# A minibinder against a PemK/MazF family toxin

The starting design is a 75-residue helical minibinder modelled against a bacterial PemK/MazF family toxin from a type II toxin-antitoxin system.

Target sequence: MKRGDIIKAISAKEYGKPRPSLVVQANSFEGLKSVVICPLTSDLLESSDIRLRIEPNARNGLRLPSNIMIDKVSTIPRARCREVIGKVDELTLERVAANLSLLLGLGD

Starting binder: MSKYEEVVAEFEKGAEFVKKLKDPKLKRAYKKFMYEEAKKVGEGDEILSEKLQDRADSIDDELDDAFEGVDEENQ

Modelled complex:
């Protein structure tokens, strides 16, 4: 698992399904037992200025147009990370990093 | 109206009722109902099931927000 991979992540929620999630953790921290991710949703009716639209393609492995939920960045145990289904391109990673910086107030 | 739109309309209609009553037990039961219904309706249609479950996640978040002040409410 590397930064930019889209993985299936198992939610701790009682009724949740495995969800596509973008790994945003820097690769130098791959020794940690936790992984930092942004979950994806196909629910485009729920929107926010911070979320980023991503279209399915052969490289990312998505089946539905989705939003990357920057506002729900979180950690999960590495044991809850399932298969890698694809990866995003470098431009997407740059946009995600910019929006994470905004969310976290790093440009204040 | 697509099957997705029909089920979403029903989910949203019920969610408005749950918000009005502000009963935490009903909220939990409604969450379970939405996920079970999304899986039932989407049986044999992984795309429909995924979209309905993702919409149910959003509605669950809205219900959580609406219940934020429940413990502070005077009954």
């Amino acid at each position: 698992m590397k930064r930019g991979d889209i993985i299936k992540a198992i939610s701790a929620k009682e009724y949740g399904k495995p969800r596509p999630s973008l790994v945003v953790q820097a690769n130098s921290f791959e020794g940690l037992k936790s992984v930092v991710i942004c979950p994806l949703t196909s629910d485009l009716l729920e929107s926010s200025d911070i979320r980023l639209r991503i279209e399915p393609n052969a490289r990312n492995g998505l089946r539905l147009p989705s939003n990357i939920m920057i506002d729900k960045v979180s950690t999960i145990p590495r044991a809850r990370c399932r298969e890698v289904i694809g990866k995003v391109d470098e431009l997407t990673l740059e946009r995600v990093a910019a929006n994470l910086s905004l969310l976290l107030g790093l440009g204040d | 109206m697509s099957k997705y739109e029909e089920v979403v309309a029903e989910f949203e209609k019920g969610a408005e009722f749950v918000k009005k009553l502000k009963d935490p037990k009903l909220k939990r039961a409604y969450k379970k109902f939405m996920y079970e219904e999304a899986k039932k309706v989407g049986e044999g249609d992984e795309i429909l099931s995924e979209k309905l479950q993702d919409r149910a996640d959003s509605i669950d978040d809205e219900l959580d927000d609406a219940f934020e002040g429940v413990d502070e409410e005077n009954q």

Binder helix 3 lies across a surface made mostly of loops. Its Asp54, Asp57, Asp60 and Asp61 face the target's positively charged Lys13, Lys17, Arg19 and Lys72, while its earlier turns reach target Arg63 and Leu64. On binder helix 2, Lys31, Lys32 and Tyr35 gather around target Tyr15.

Structures and outcomes alike are computed rather than measured, with each effect read from a comparison of predicted interfaces. Every round alters the best design so far, called the parent sequence, and is judged against it.

## Helix 3 against target Ser42 and Asp43

Round 1 changes binder Arg55 to Met. The arginine forms a salt bridge with target Asp43. With this change, the binder is expected to bind much less tightly. No reliable placement on the target emerges. Methionine offers length without charge, so the missing ion pair is a plausible cause.

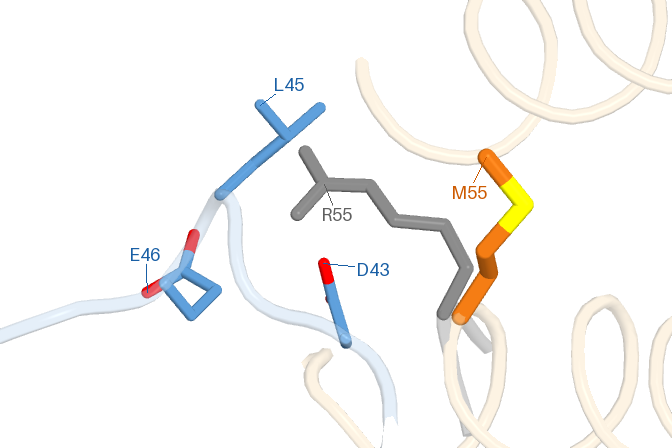
Binder Arg55 to Met, with the old side chain gray, the new one orange, and target Asp43, Leu45 and Glu46 blue. These views use one predicted model apiece and draw its polar contacts as dashes; the text follows the consensus of the predictions, so the two can differ.

Round 2 changes binder Gln53 to Ile and Asp54 to Asn. Gln53 rests against target Lys17, while Asp54 pairs with target Lys17 and Arg19 and hydrogen-bonds to the backbone and side chain of target Ser42. The variant's predicted engagement with the target fades sharply. Its position is too uncertain to assign contacts. Neutralizing such a well-connected aspartate could be costly, though the two changes cannot be separated.

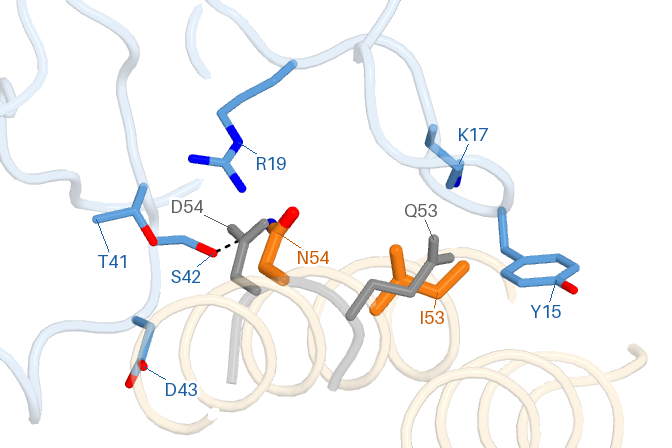
Binder Gln53 to Ile and Asp54 to Asn near target Lys17, Arg19 and Ser42.

Round 3 changes binder Ile47 to Gln and Arg55 to Asn. Ile47 lies against target Arg63 and Leu64, and Arg55 pairs with target Asp43. Introduced into the parent sequence, these changes produce a large loss in predicted binding. The binder finds no well-defined seat. Asparagine is short and neutral, which fits a need for charge at position 55, but Gln47 may contribute too.

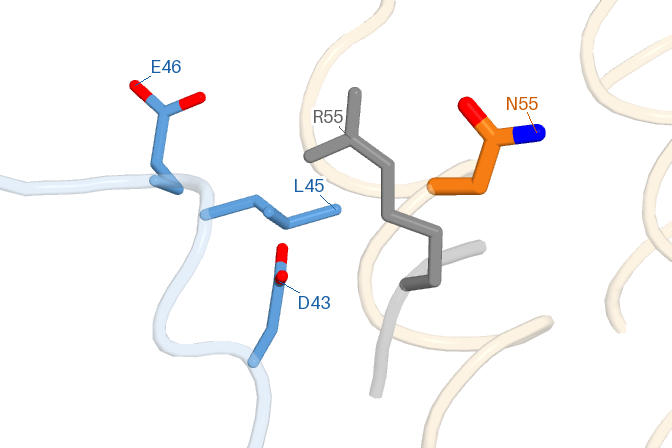
Binder Arg55 to Asn, overlaid on the parent's pose, beside target Asp43, Leu45 and Glu46.

Round 4 changes binder Asp54 to Glu, lengthening the side chain that meets target Lys17, Arg19 and Ser42. In this variant, the modelled interaction is greatly weakened. No dependable arrangement of the complex is found. Since the charge is unchanged, the site probably depends on the exact reach of aspartate.

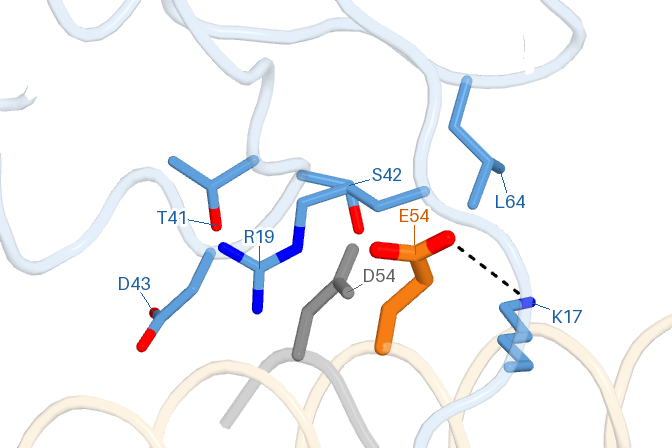
Binder Asp54 to Glu among target Lys17, Arg19, Thr41 and Ser42.

Round 5 changes binder Arg55 to Phe, putting a ring in place of the partner of target Asp43. The variant's predicted affinity sinks far below that of the parent sequence, which is still the starting design. How it would sit is unresolved. Hydrophobic bulk seems a poor substitute for a positive charge opposite a carboxylate.

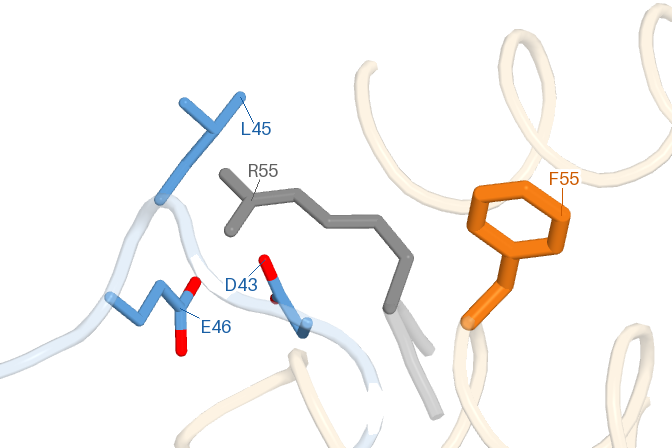
Binder Arg55 to Phe beside target Asp43, Leu45 and Glu46.

## Around target Leu64, Tyr15 and Arg19

Round 6 changes binder Glu50 to Asp. The glutamate leans on target Leu64. For the modelled complex, this is an affinity-enhancing change, and Asp50 enters the parent sequence. The shorter side chain only grazes target Ser42 and Leu64, so its contacts do not explain the gain.

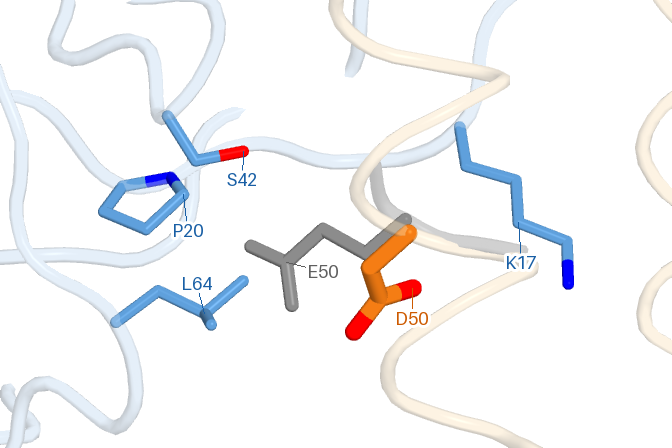
Binder Glu50 to Asp near target Lys17, Pro20, Ser42 and Leu64.

Round 7 changes binder Tyr4 to Phe and Tyr35 to Phe. Tyr4, on helix 1, brushes target Asp43 and Leu45, and Tyr35 lies against target Tyr15 and Gly16. With both hydroxyls removed, the binder is expected to bind less tightly, and the pair is dropped. Phe4 has no lasting contact, while Phe35 keeps only target Tyr15. Binder Ser58 loses a hydrogen bond to target Glu46, although new polar contacts form with target Lys13 and Tyr15. Either hydroxyl might help seat the binder.

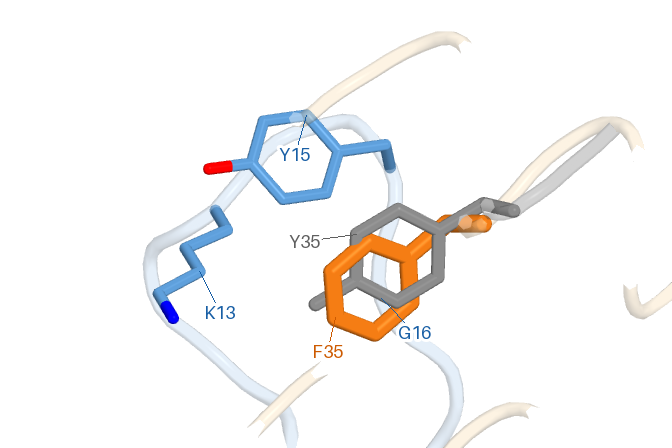
Binder Tyr35 to Phe beside target Lys13, Tyr15 and Gly16.

Round 8 changes binder Asp50 to Gln and Ser58 to Thr. Asp50 skims target Ser42 and Leu64, and Ser58 hydrogen-bonds to target Asp43 and Glu46. The variant's predicted engagement intensifies, and both changes are carried forward. Gln50 settles against target Leu64, while Thr58 keeps the bond to target Asp43 and rests on target Glu46. Further packing appears at target Lys17, Arg19 and Arg63. A closer overall fit may be responsible, but neither change can be credited alone.

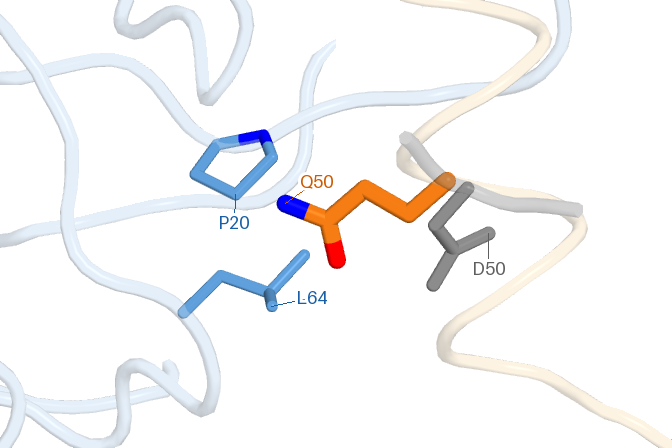
Binder Asp50 to Gln beside target Pro20 and Leu64.

Round 9 changes binder Gln50 to Val and Asp57 to Gln. Gln50 touches target Leu64, while Asp57 lies against target Lys13 and forms a salt bridge with target Arg19. Together they produce a large loss in computed binding and are set aside. Val50 still meets target Leu64, and Gln57 hydrogen-bonds to target Arg19 and the backbone of target Lys17. The lost charge may matter, as may valine's poor fit to a helix, and nearby packing on target Arg63 and Leu64 thins.

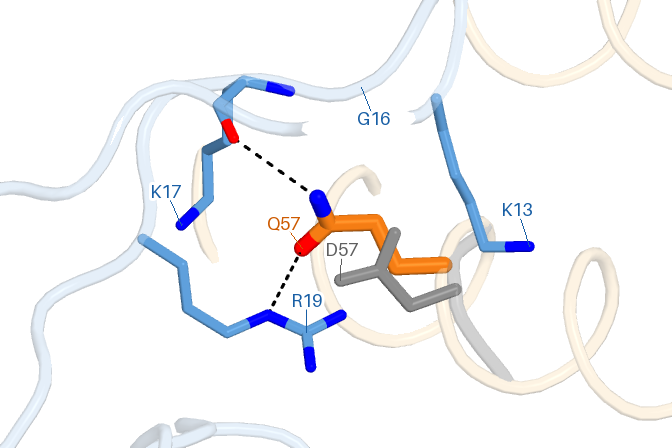
Binder Asp57 to Gln among target Lys13, Gly16, Lys17 and Arg19.

## Helix 3 beside target Lys13, Arg63 and Lys72

Round 10 changes binder Asp60 to Gln. The aspartate sits against target Lys13 and forms a salt bridge with it. In this variant, the predicted interaction is weakened, so Asp60 stays. Gln60 touches the lysine without pairing charges, and binder Arg28 loses its salt bridge to target Glu14. An acid probably suits this basic patch better than an amide does.

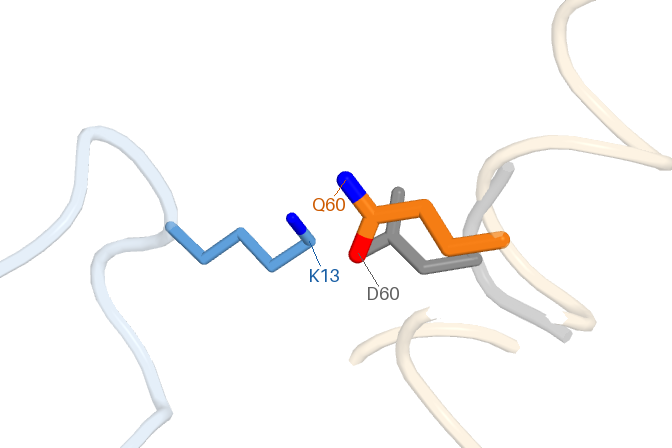
Binder Asp60 to Gln beside target Lys13.

Round 11 combines binder Gln50 to Asp with Asp60 to Gln, replacing residues that contact target Leu64 and Lys13, respectively. The variant's computed affinity falls far below that of the parent sequence. Asp50 forms salt bridges with target Lys17 and Arg63, yet Gln60 hardly reaches target Lys13, and other contacts with target Glu14, Lys17 and Arg19 disappear. The loss exceeds that from Gln60 alone, suggesting that Asp50 is a liability in this setting despite its new ion pairs.

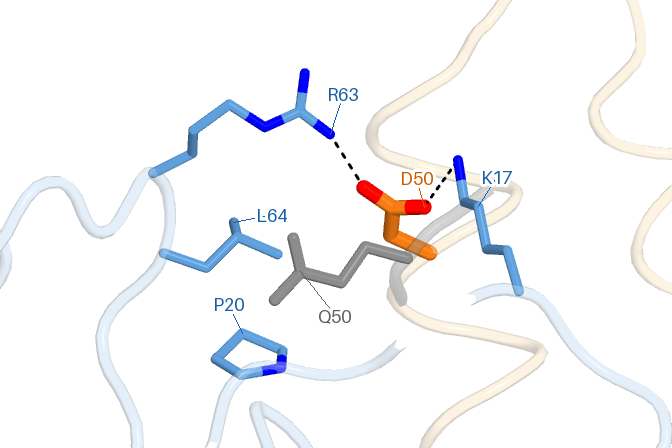
Binder Gln50 to Asp near target Lys17, Pro20, Arg63 and Leu64.

Round 12 changes binder Ile47 to Tyr, at a position resting on target Arg63 and Leu64. For the modelled complex, this is roughly an affinity-neutral change, and the parent sequence keeps Ile47. Tyrosine covers the same residues, while contacts elsewhere are both gained and lost. The site appears to have room for a ring without rewarding it.

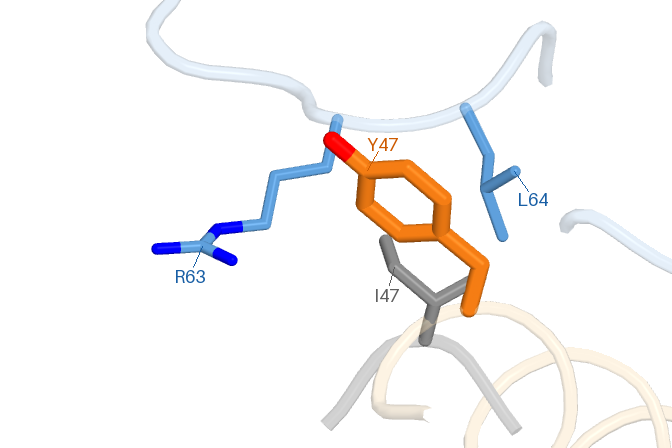
Binder Ile47 to Tyr against target Arg63 and Leu64.

Round 13 changes binder Lys31 to Met and Asp61 to Glu. Lys31 lightly touches target Tyr15, and Asp61 pairs with target Lys13 and Lys72. With these changes, the binder is expected to bind less tightly, and neither is kept. Met31 lies against target Tyr15, but Glu61 pairs only with target Lys72, and binder Asp54 loses its salt bridge to target Arg19. The longer acid may fit poorly between the lysines, though its effect is not isolated.

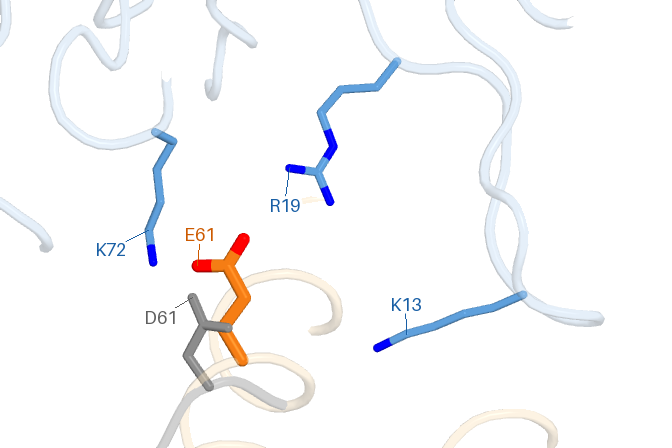
Binder Asp61 to Glu near target Lys13, Arg19 and Lys72.

Round 14 changes binder Asp61 to Met, again replacing the partner of target Lys13 and Lys72. The variant's modelled engagement drops steeply. Methionine merely rests against target Lys72, and helix 2 loses contacts with target Glu14, Gly16 and Lys17. A carboxylate between the lysines probably supplies an attraction that nonpolar packing cannot replace.

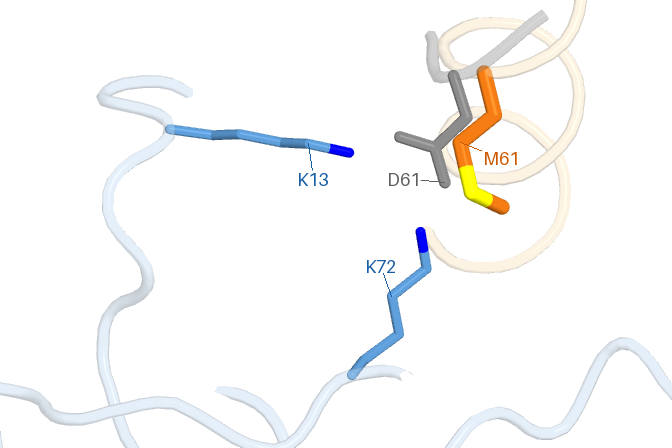
Binder Asp61 to Met beside target Lys13 and Lys72.

## The middle of helix 3 and its flanks

Round 15 changes binder Glu46 to Asp and Asp54 to Glu. Binder Glu46 just reaches target Arg63, while Asp54 pairs with target Arg19 and hydrogen-bonds to target Ser42. Introduced into the parent sequence, the pair produces a large loss in predicted binding. Asp46 gains a salt bridge to target Arg63. Glu54 keeps the bonds to target Ser42 and touches target Thr41, but no longer pairs with target Arg19. Together with round 4, this points to the extra length at position 54 as the likelier cause.

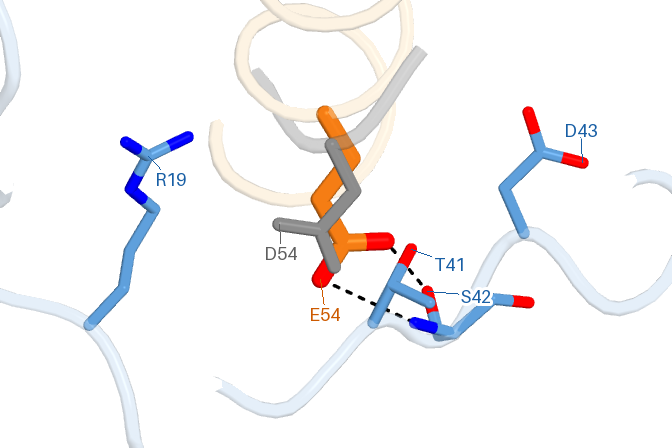
Binder Asp54 to Glu among target Arg19, Thr41, Ser42 and Asp43.

Round 16 changes binder Lys51 to Gln and Arg55 to Lys. Lys51 lies along target Leu64, and Arg55 pairs with target Asp43. In this variant, the computed interaction is weakened, and the parent sequence stands. Both new residues keep those contacts, although others with target Lys13, Glu14 and Gly16 lapse. The loss is milder than in any variant with a neutral residue at position 55, consistent with charge mattering there. Either change could account for the shortfall.

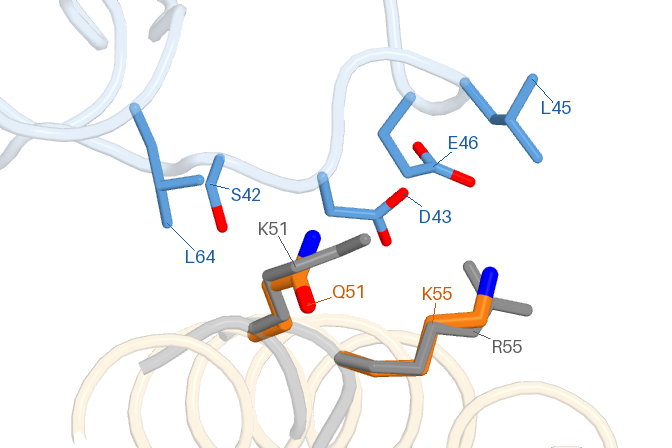
Binder Lys51 to Gln and Arg55 to Lys near target Ser42, Asp43 and Leu64.

Round 17 changes binder Gln50 to Asp and Gln53 to Phe. Gln50 touches target Leu64, while Gln53 meets target Lys17 and Arg19 through packing and hydrogen bonds. The variant's predicted affinity rises above that of the parent sequence, and both changes are adopted. Asp50 forms salt bridges with target Lys17, Arg19 and Arg63, and Phe53 lies over target Gly16 and Lys17. Binder Asp57 and Asp60 give up their salt bridges to target Arg19 and Lys13, respectively. Given round 11, the value of Asp50 probably depends on its neighbors, but Phe53 is not tested alone, so the credit cannot be divided.

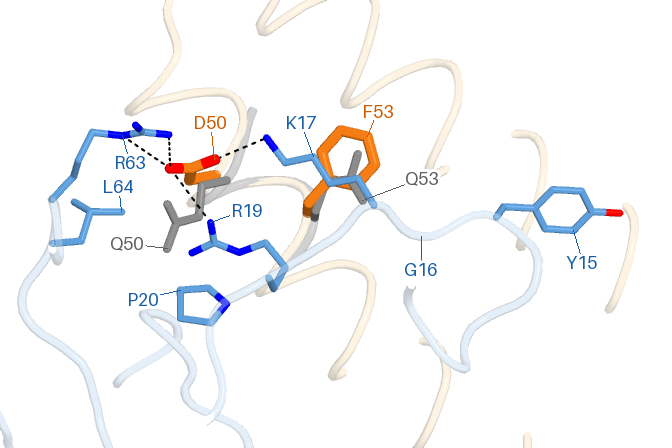
Binder Gln50 to Asp and Gln53 to Phe among target Gly16, Lys17, Arg19, Arg63 and Leu64.

Round 18 changes binder Phe33 to Tyr and Asp60 to Gln. Phe33, on helix 2, has no consistent contact with the target, and Asp60 rests against target Lys13. For the modelled complex, this pair is strongly affinity-reducing and is not kept. Tyr33 likewise stays off the target and Gln60 still touches target Lys13, while binder Arg28 loses a hydrogen bond to target Tyr15. Every variant with Gln60 fares worse, suggesting that the charge helps even without a direct salt bridge, although Tyr33 could also disturb the binder's own fold.

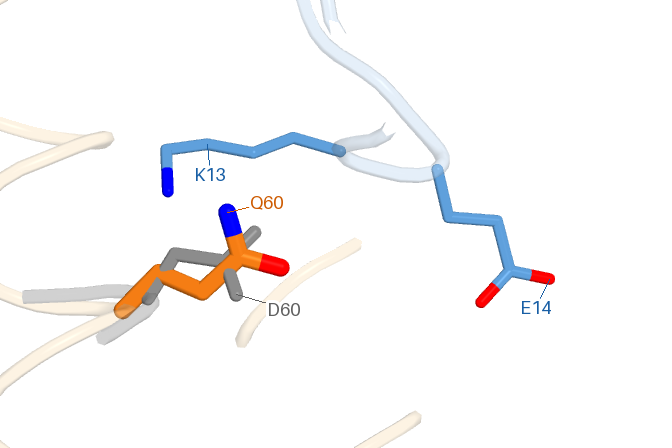
Binder Asp60 to Gln beside target Lys13 and Glu14.

## The whole interface

The best design overall comes from round 17: MSKYEEVVAEFEKGAEFVKKLKDPKLKRAYKKFMYEEAKKVGEGDEILSDKLFDRADTIDDELDDAFEGVDEENQ

It differs from the start by Glu50 to Asp, Gln53 to Phe and Ser58 to Thr. Its interface is modelled with confidence, and its predicted binding is far better than that of the starting design.

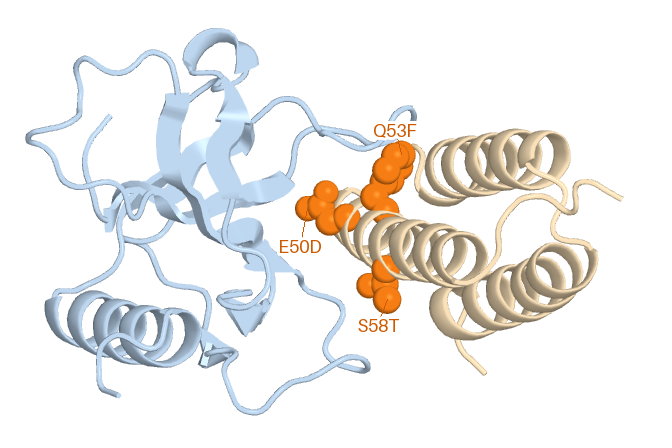
The whole final complex, with the target pale blue, the binder pale orange, and side chains that differ from the start as orange spheres.

The predictions favor a largely acidic helix 3 with a well-placed positive charge. The clearest requirements on the binder are a short acid, Asp54, at target Arg19 and Ser42, a basic Arg55 opposite target Asp43, and Asp60 and Asp61 by the patch formed by target Lys13 and Lys72.

Around that core, the favored combination has binder Asp50 among target Lys17, Arg19 and Arg63, Phe53 over target Gly16 and Lys17, and the hydroxyl of Thr58 at target Asp43. Binder position 47 accepts either isoleucine or tyrosine. Binder Tyr35, against target Tyr15, seems worth keeping, as do binder Tyr4 and Asp57, though that evidence comes only from paired changes.

The predictions disfavor neutralizing binder positions 54, 55, 60 or 61, and lengthening the acid at 54 or possibly 61. They also show that an added salt bridge need not help when contacts elsewhere are given up for it.